Reshaping a minibinder against a Kribbella cupin protein

The target, a cupin domain-containing protein from Kribbella (possibly one domain of it), had this sequence: MHKISGAGEFKHELPSHYVDQLTTKSLSVGTYSIPVGETDDQQPHREDEIYVVTTGRATLVTPSRTELIGPGDVLFVPAEEPHRFVDVTEDLALLVFFAPPYTGRHPDLPHPADAS

The starting design was a 68-residue helical minibinder: NELLARVRDFLENGGDIYEFFMLALQDPDVMRLFVLYQRNTPEGASPAERREAGAISIAELDEVERRQ

Predicted complex (target, then binder):
């Protein structure tokens, strides 16, 4: 059993908005944080993703859907589906679950030096 | 510019929504046009509804082009 205290809290860490929290052979989990006024610049992932919005407000855009999101929302993004978080109106924090595990090979994740 | 010309072609003539989204990833103004287009083309939208959505988004594209 593993506990990660504060995994759902907004992370101020640099140079990446993504904090890797746990990697197993079957899945990984991290914290993705986008401050108000910054842009999500991630590329499509090879992994299935589940986002859990823990705090903040924004819009998730995909080729097929545009959704307002807020705390408590769970979002499934299939492997290779392009998506972007836009219009961040309150500092956004998400738990991101990858299956299979996210290795960090690619893509570039936004960080404050690349924002804007 | 070439990006906005490709967007105009989609809005006038239709095409692959994935290609439009890939263009939108390149420019925040184009992403706003994409969101507007999606709002006006809910799942199951008719050809006529898609043409109307295209016309609405073209009006906004004209404004984007004027600013850039």
């Amino acid at each position: 059993m593993h506990k990660i205290s504060g995994a759902g809290e907004f992370k101020h860490e640099l140079p990446s908005h993504y904090v890797d929290q746990l990697t197993t052979k079957s899945l990984s989990v991290g914290t993705y944080s986008i401050p108000v006024g910054e842009t999500d610049d991630q590329q499509p992932h090879r992994e299935d993703e589940i986002y859990v919005v823990t705090t903040g407000r924004a819009t998730l855009v995909t080729p097929s859907r545009t959704e307002l999101i807020g705390p408590g929302d769970v979002l499934f993004v299939p492997a290779e589906e392009p998506h972007r978080f836009v219009d961040v109106t309150e500092d956004l924090a998400l738990l991101v679950f990858f299956a299979p595990p996210y290795t960090g090979r690619h893509p570039d994740l936004p960080h404050p030096a690349d924002a804007s | 510019n070439e990006l906005l010309a490709r967007v105009r072609d989609f809005l006038e003539n239709g095409g692959d929504i994935y290609e439009f989204f890939m263009l939108a990833l390149q420019d925040p103004d184009v992403m706003r046009l994409f969101v507007l287009y999606q709002r006006n083309t809910p799942e199951g939208a008719s050809p006529a509804e898609r043409r109307e959505a295209g016309a609405i988004s073209i009006a906004e594209l004209d404004e984007v082009e004027r600013r850039q």

The site comprised target strand residues T59, V61, T62, R65, T66, R84 and V86, and loop residues P63, S64, P82, H83 and D87. From the binder's second helix, Y18, F21 and M22 covered the area around target P63 and P82, while L25 lay against R84. From its third helix, M31, F34 and V35 gathered around target V61, and Q38 hydrogen bonded to the stretch from T62 to T66.

All structures and outcomes here were computed, not measured in an assay. Each variant was built on the best design so far, called the parent, and compared with it. Changes always refer to binder residues.

With Q38Y in place, predicted binding was far weaker than for the parent. Q38 had hydrogen bonded to the target backbone at T62, P63 and T66, and rested against R65. The variant could not be placed reliably on the target. Tyrosine may be too long and rigid to bring its polar group to those partners.

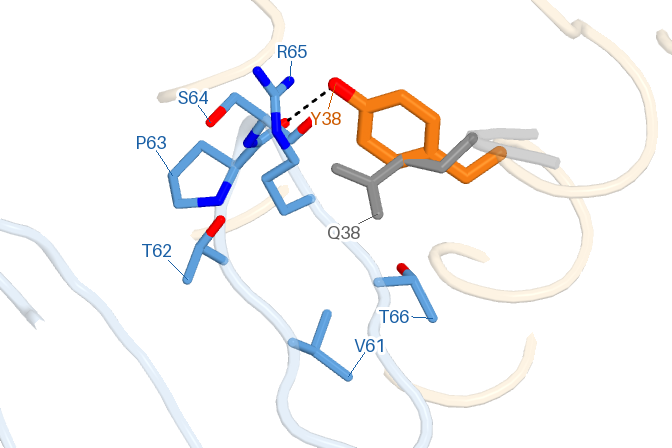
Q38Y beside target V61 to T66, with the old side chain gray, the new one orange and target residues blue. Only one of the repeated predictions is pictured each time, with dashes for its possible hydrogen bonds; the text follows the consensus of the predictions, so the two can differ.

Computationally, the binder carrying I17W+Y18I+F21V bound far less favorably than the parent. In the second helix, I17 had grazed target P63, Y18 had touched P63 and P82, and F21 had spanned V61, T62, P63, P82 and H83. No dependable binding mode emerged. Aromatic rings stack well on proline, so losing the broad F21 ring is a plausible cause, but these changes were not separated.

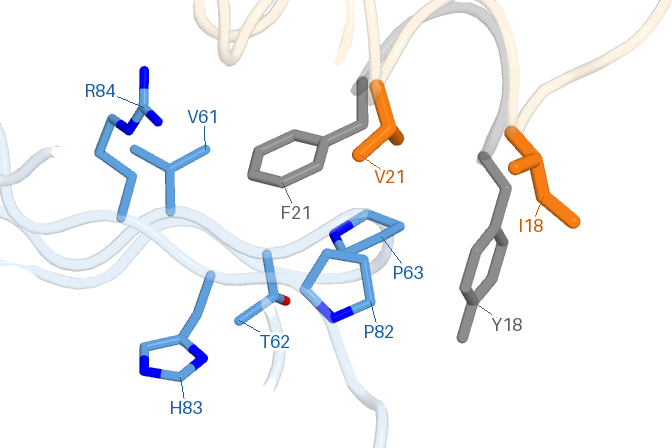
F21V and Y18I laid onto the parent's pose, near target V61, P63, P82 and H83.

The L25H+V35G+Q38R variant was predicted to lose a great deal of affinity. The old residues had met target R84, V61 and the T62 to T66 stretch, respectively, and the new arrangement was uncertain. Glycine removes a nonpolar contact and tends to weaken a helix, while arginine would bring positive charge near target R65. Any of the changes could have contributed.

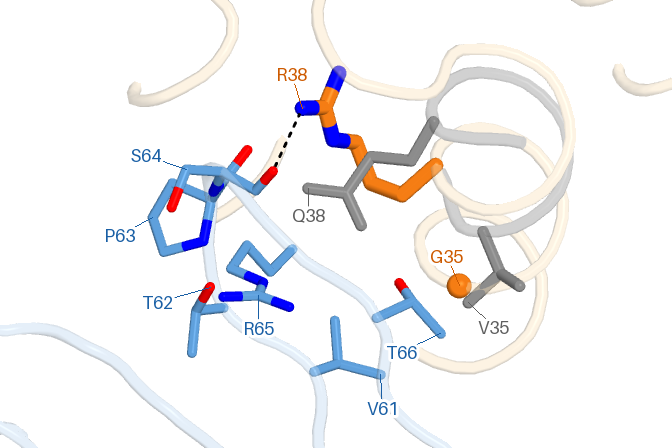
Q38R and V35G near target V61 to T66.

For F21Q+V35T, the computed verdict was much worse binding. Both original side chains had touched target V61, with F21 also covering P63 and P82. The variant had no well-defined position on the target. Both replacements put polar groups against a largely nonpolar patch, which probably suited it poorly, though neither can be blamed alone.

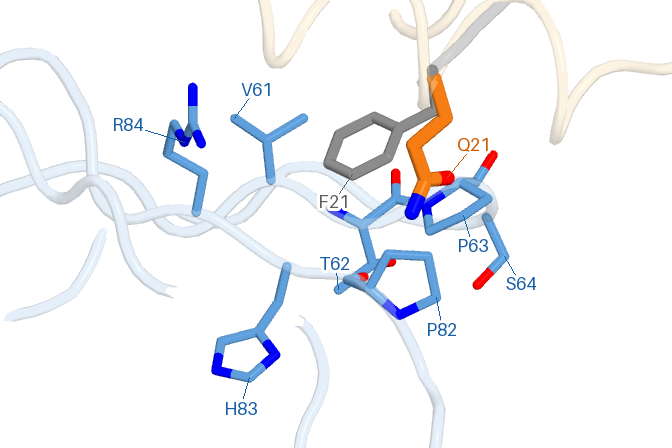
F21Q laid onto the parent's pose, near target V61, P63, P82 and H83.

With Y18V+M22I+V35Y in place, modelled binding was weaker than for the parent. Y18 and M22 had shared target P82, and V35 had sat against V61. The new contacts could not be read with confidence. Valine and isoleucine branch close to the backbone and are less comfortable in helices, and tyrosine might crowd V61, but these remain guesses.

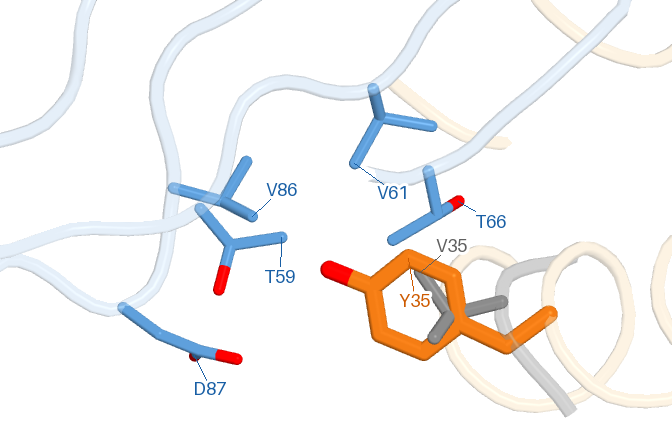
V35Y near target T59, V61, T66, V86 and D87.

The binder carrying L25Q+Q38D was computed to bind less favorably than the parent. L25 had lain against target R84, with a backbone hydrogen bond to it, and Q38 had bonded around P63 and T66. The resulting complex was unreliable. Aspartate is shorter than glutamine and cannot donate a hydrogen bond to a backbone carbonyl, a possible explanation that leaves the role of L25Q open.

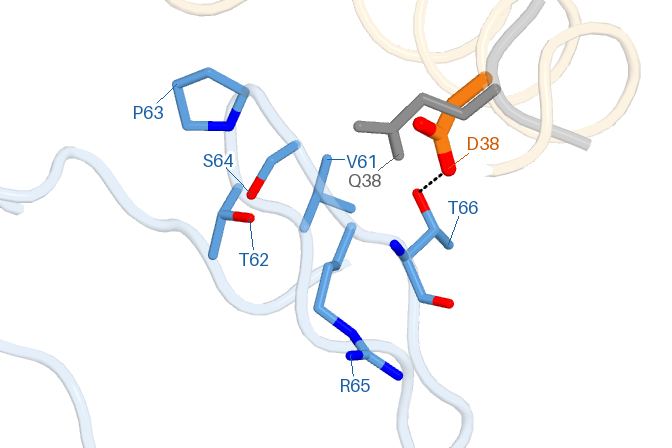
Q38D beside target V61 to T66.

The Q38H variant was predicted to keep its affinity. Histidine retained hydrogen bonds to target T66 and the P63 backbone, stayed against R65 and added contact with S64, but gave up the backbone bonds to T62 and T66. Like glutamine, it can both donate and accept at a moderate reach, which may explain the even trade. The parent stayed unchanged.

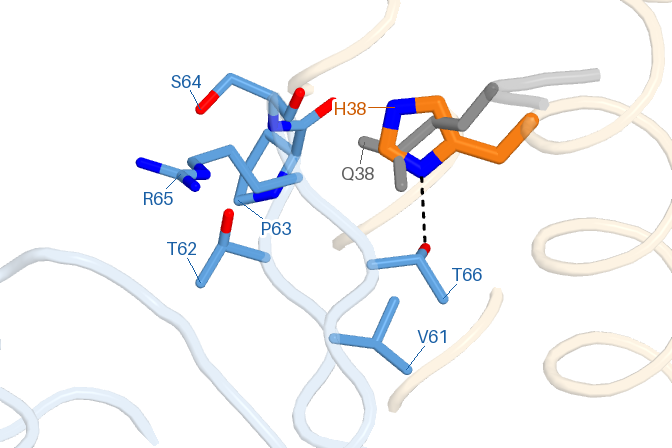
Q38H beside target P63, S64, R65 and T66.

For Y18R+G54A, predicted binding held about steady. R18 touched target P63 and P82 as tyrosine had, and added a hydrogen bond to the E80 backbone. Position 54, in the fourth helix, had no lasting target contact before or after. Arginine's carbon chain apparently stood in for the ring, but neither change was kept.

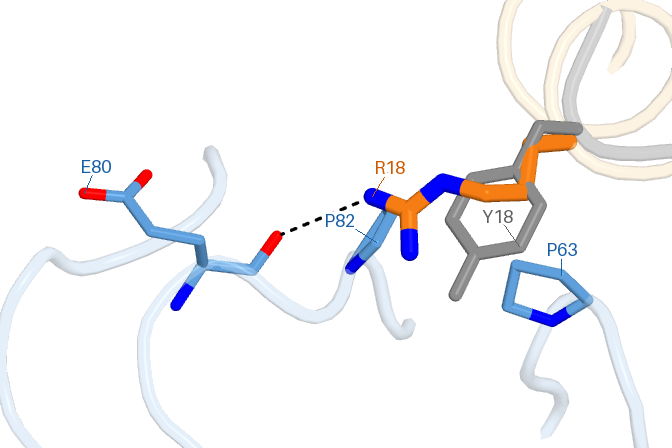
Y18R near target P63, E80 and P82.

With L25D+Q38H in place, predicted binding was stronger than for the parent. D25 exchanged leucine's nonpolar contact and backbone hydrogen bond for a salt bridge with target R84. H38 again bonded to T66 and the P63 backbone. Since Q38H alone had made little difference, pairing a carboxylate with the arginine was the likely source of the gain, although L25D was not tested alone. This variant became the parent.

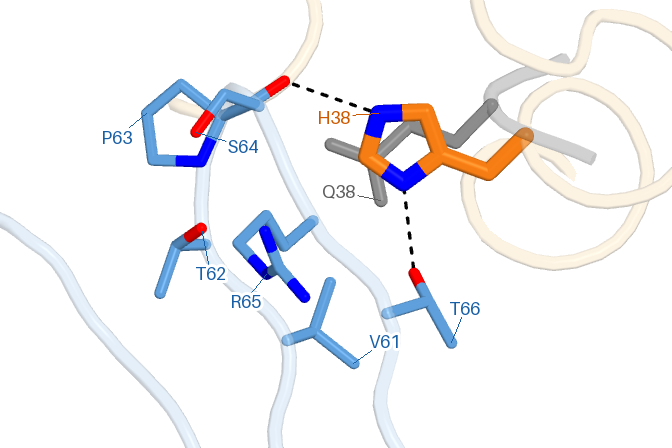
Q38H, from the L25D+Q38H variant, beside target V61 to T66.

Computationally, the binder carrying I17E bound far less favorably than this parent. I17 had rested on target P63, and with glutamate the binder found no trustworthy placement. A charge replaced a nonpolar side chain, but so small a contact does not by itself explain so large a loss.

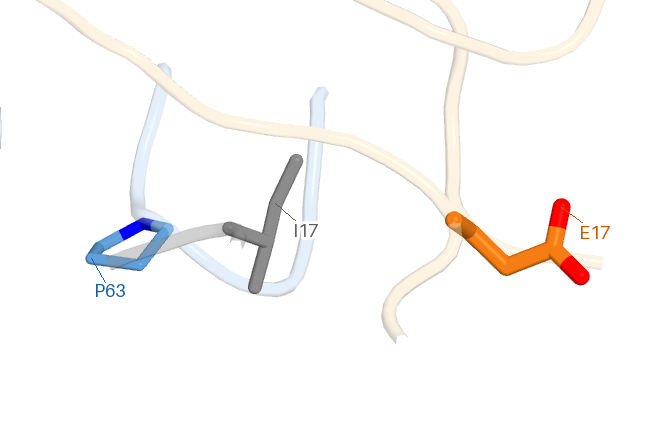
I17E laid onto the parent's pose, near target P63.

The Y18E variant was expected to keep its affinity. Where tyrosine had touched target P63 and P82, glutamate touched only P63. Together with the arginine result, this suggested that position 18 needed neither a ring nor a particular charge. The change was not adopted.

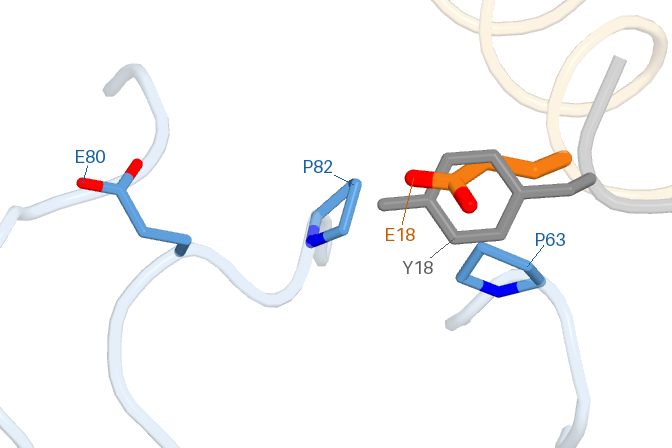
Y18E near target P63, E80 and P82.

For P47D, the computed verdict was essentially unchanged binding. This position in the fourth helix made no persistent contact with the target as proline or aspartate, so the new charge presumably had no partner. The parent was retained.

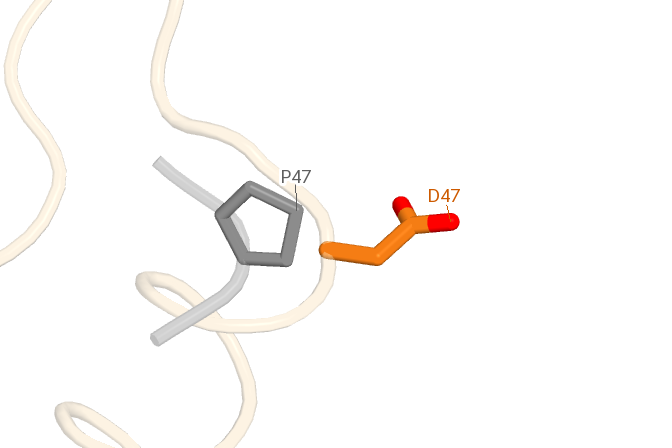
P47D, with no target residue close enough to be drawn.

With V35M in place, modelled binding was stronger than for the parent. In this third-helix position, valine had touched target V61 and T66. Methionine kept both and extended to V86. Its long, flexible, nonpolar side chain probably covered strand surface that valine could not reach. V35M was carried into the new parent.

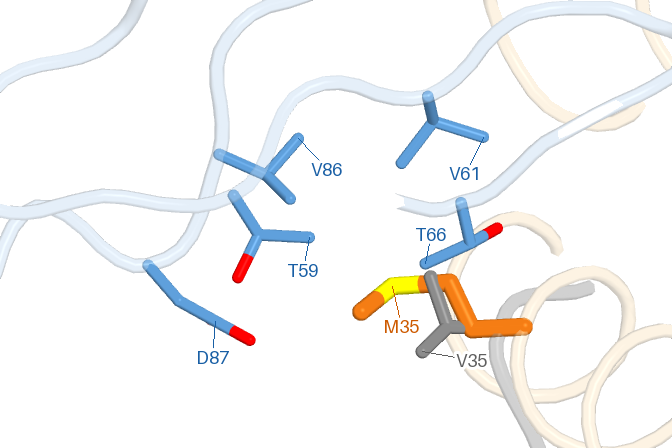
V35M near target V61, T66 and V86.

The binder carrying Y18E, now alongside M35, was computed to bind comparably to the parent. This time glutamate preserved tyrosine's contacts with both target P63 and P82. Touching P82 thus seemed to matter little at this position, and the parent kept Y18.

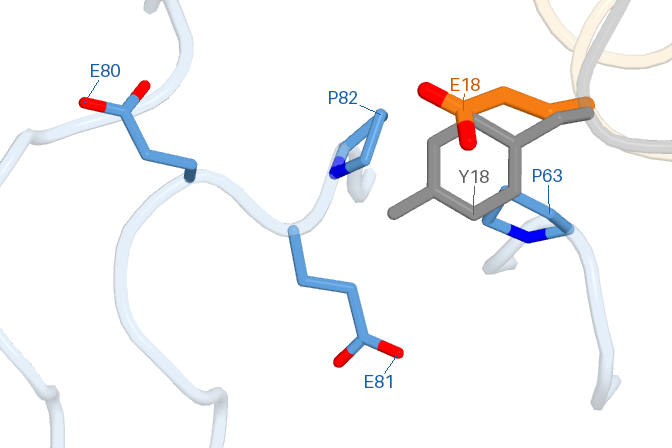
Y18E near target P63, E80, E81 and P82.

The I17E+Y18E+F34L variant was predicted to gain affinity. E17 kept isoleucine's contact with target P63 and added S64, while E18 stayed on P63 and P82. L34, in the third helix, touched only V61, whereas phenylalanine had also reached T62 and P63. Elsewhere, binder F21 gained contact with target R84, and binder loop residue E43 formed a salt bridge with target R65.

I17E alone had been very damaging in an earlier parent and Y18E alone had been neutral, so a change's effect evidently depended on its surroundings. The smaller leucine may have let the helices settle differently, but F34L was never isolated. All three changes passed into the new parent.

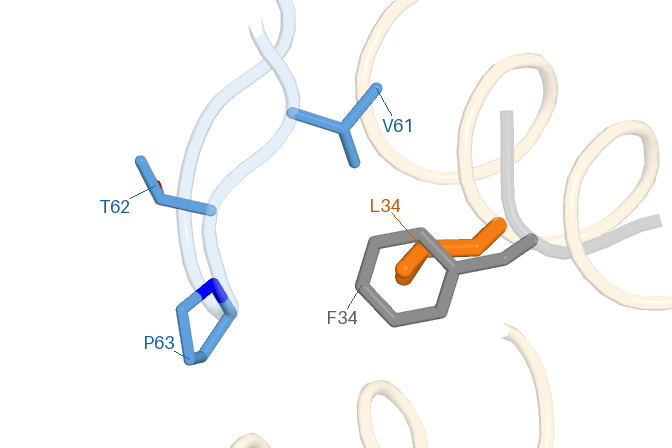
F34L near target V61, T62 and P63.

For M31F+M35F+E43N, predicted binding worsened sharply. M31 had contacted target V61 and R84, M35 had covered V61, T66 and V86, and E43 had paired with R65. The variant's position on the target was left unresolved. Rigid rings may have crowded the surface that the methionines fitted, and neutral asparagine cannot make a salt bridge, but the individual costs are unknown.

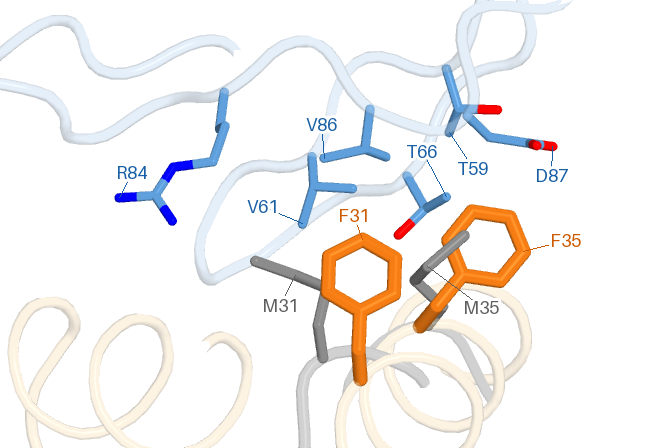
M35F and M31F near target V61, T66, R84 and V86.

With M35R in place, modelled binding was weaker than for the parent. Arginine stayed against target V61 but lost methionine's contacts with T66 and V86. It formed a salt bridge with target D87, while binder R32 lost its own bridge to that residue. The variant thus seems to have surrendered nonpolar contact merely to swap one ion pair for another, and M35 stayed.

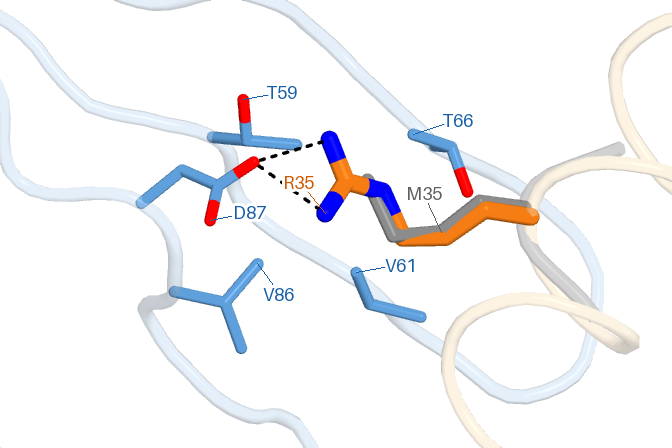
M35R near target V61, T66, V86 and D87.

Computationally, the binder carrying D25S bound less favorably than the parent. The salt bridge with target R84 gave way to a backbone hydrogen bond, and binder M31 shifted from R84 to V86. Serine is small and polar but uncharged, so this single change supported the inference that the negative charge mattered. D25 was retained.

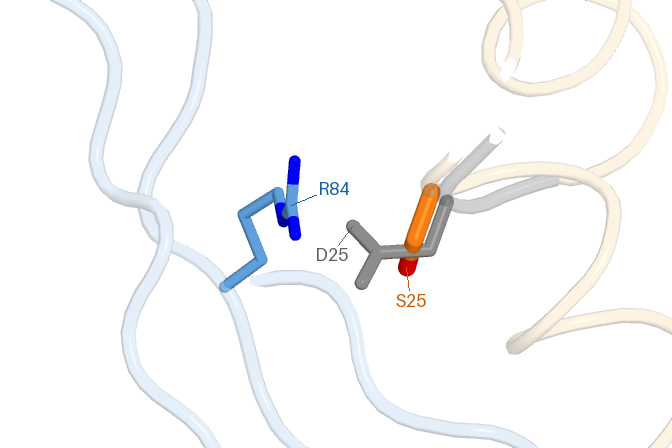
D25S beside target R84.

The best design overall carried I17E+Y18E+L25D+F34L+V35M+Q38H. It had a confidently modelled interface and was predicted to bind far better than the start. Its sequence was: NELLARVRDFLENGGDEEEFFMLADQDPDVMRLLMLYHRNTPEGASPAERREAGAISIAELDEVERRQ

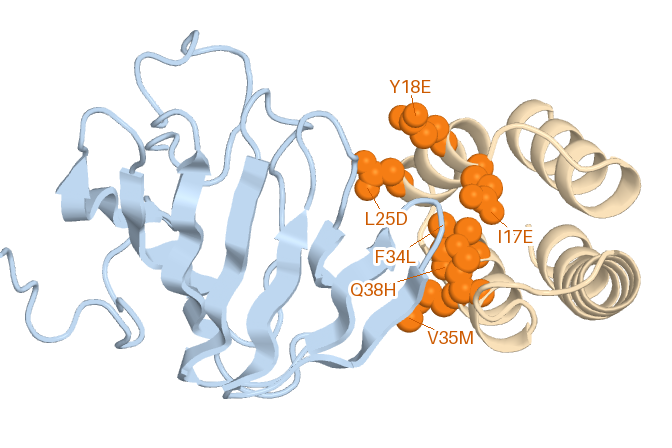
The final complex, with the target pale blue, the binder pale orange and side chains that differ from the start as orange spheres.

For this target, the predictions favored a nonpolar center bordered by matching charges. The clearest preferences were aspartate at binder position 25, facing target R84, and methionine at 35, covering target V61, T66 and V86. Binder F21 spread over V61, the prolines and their neighbors, while M31 and L34 completed the cover of V61. Position 38 suited glutamine or histidine, able to hydrogen bond around target P63 and T66. At the edges, binder R32 paired with target D87 and binder E43 with target R65, though neither was tested alone. Position 18 tolerated either charge, whereas glutamate at 17 was favored only in combination with other changes.

The predictions disfavored tyrosine at 38, arginine at 35 and serine in place of D25. With less certainty, since these came in combinations, they also argued against replacing the F21 ring with a smaller or polar side chain, placing rings at 31 or 35, shrinking 35 to glycine or making it threonine, and putting arginine or aspartate at 38.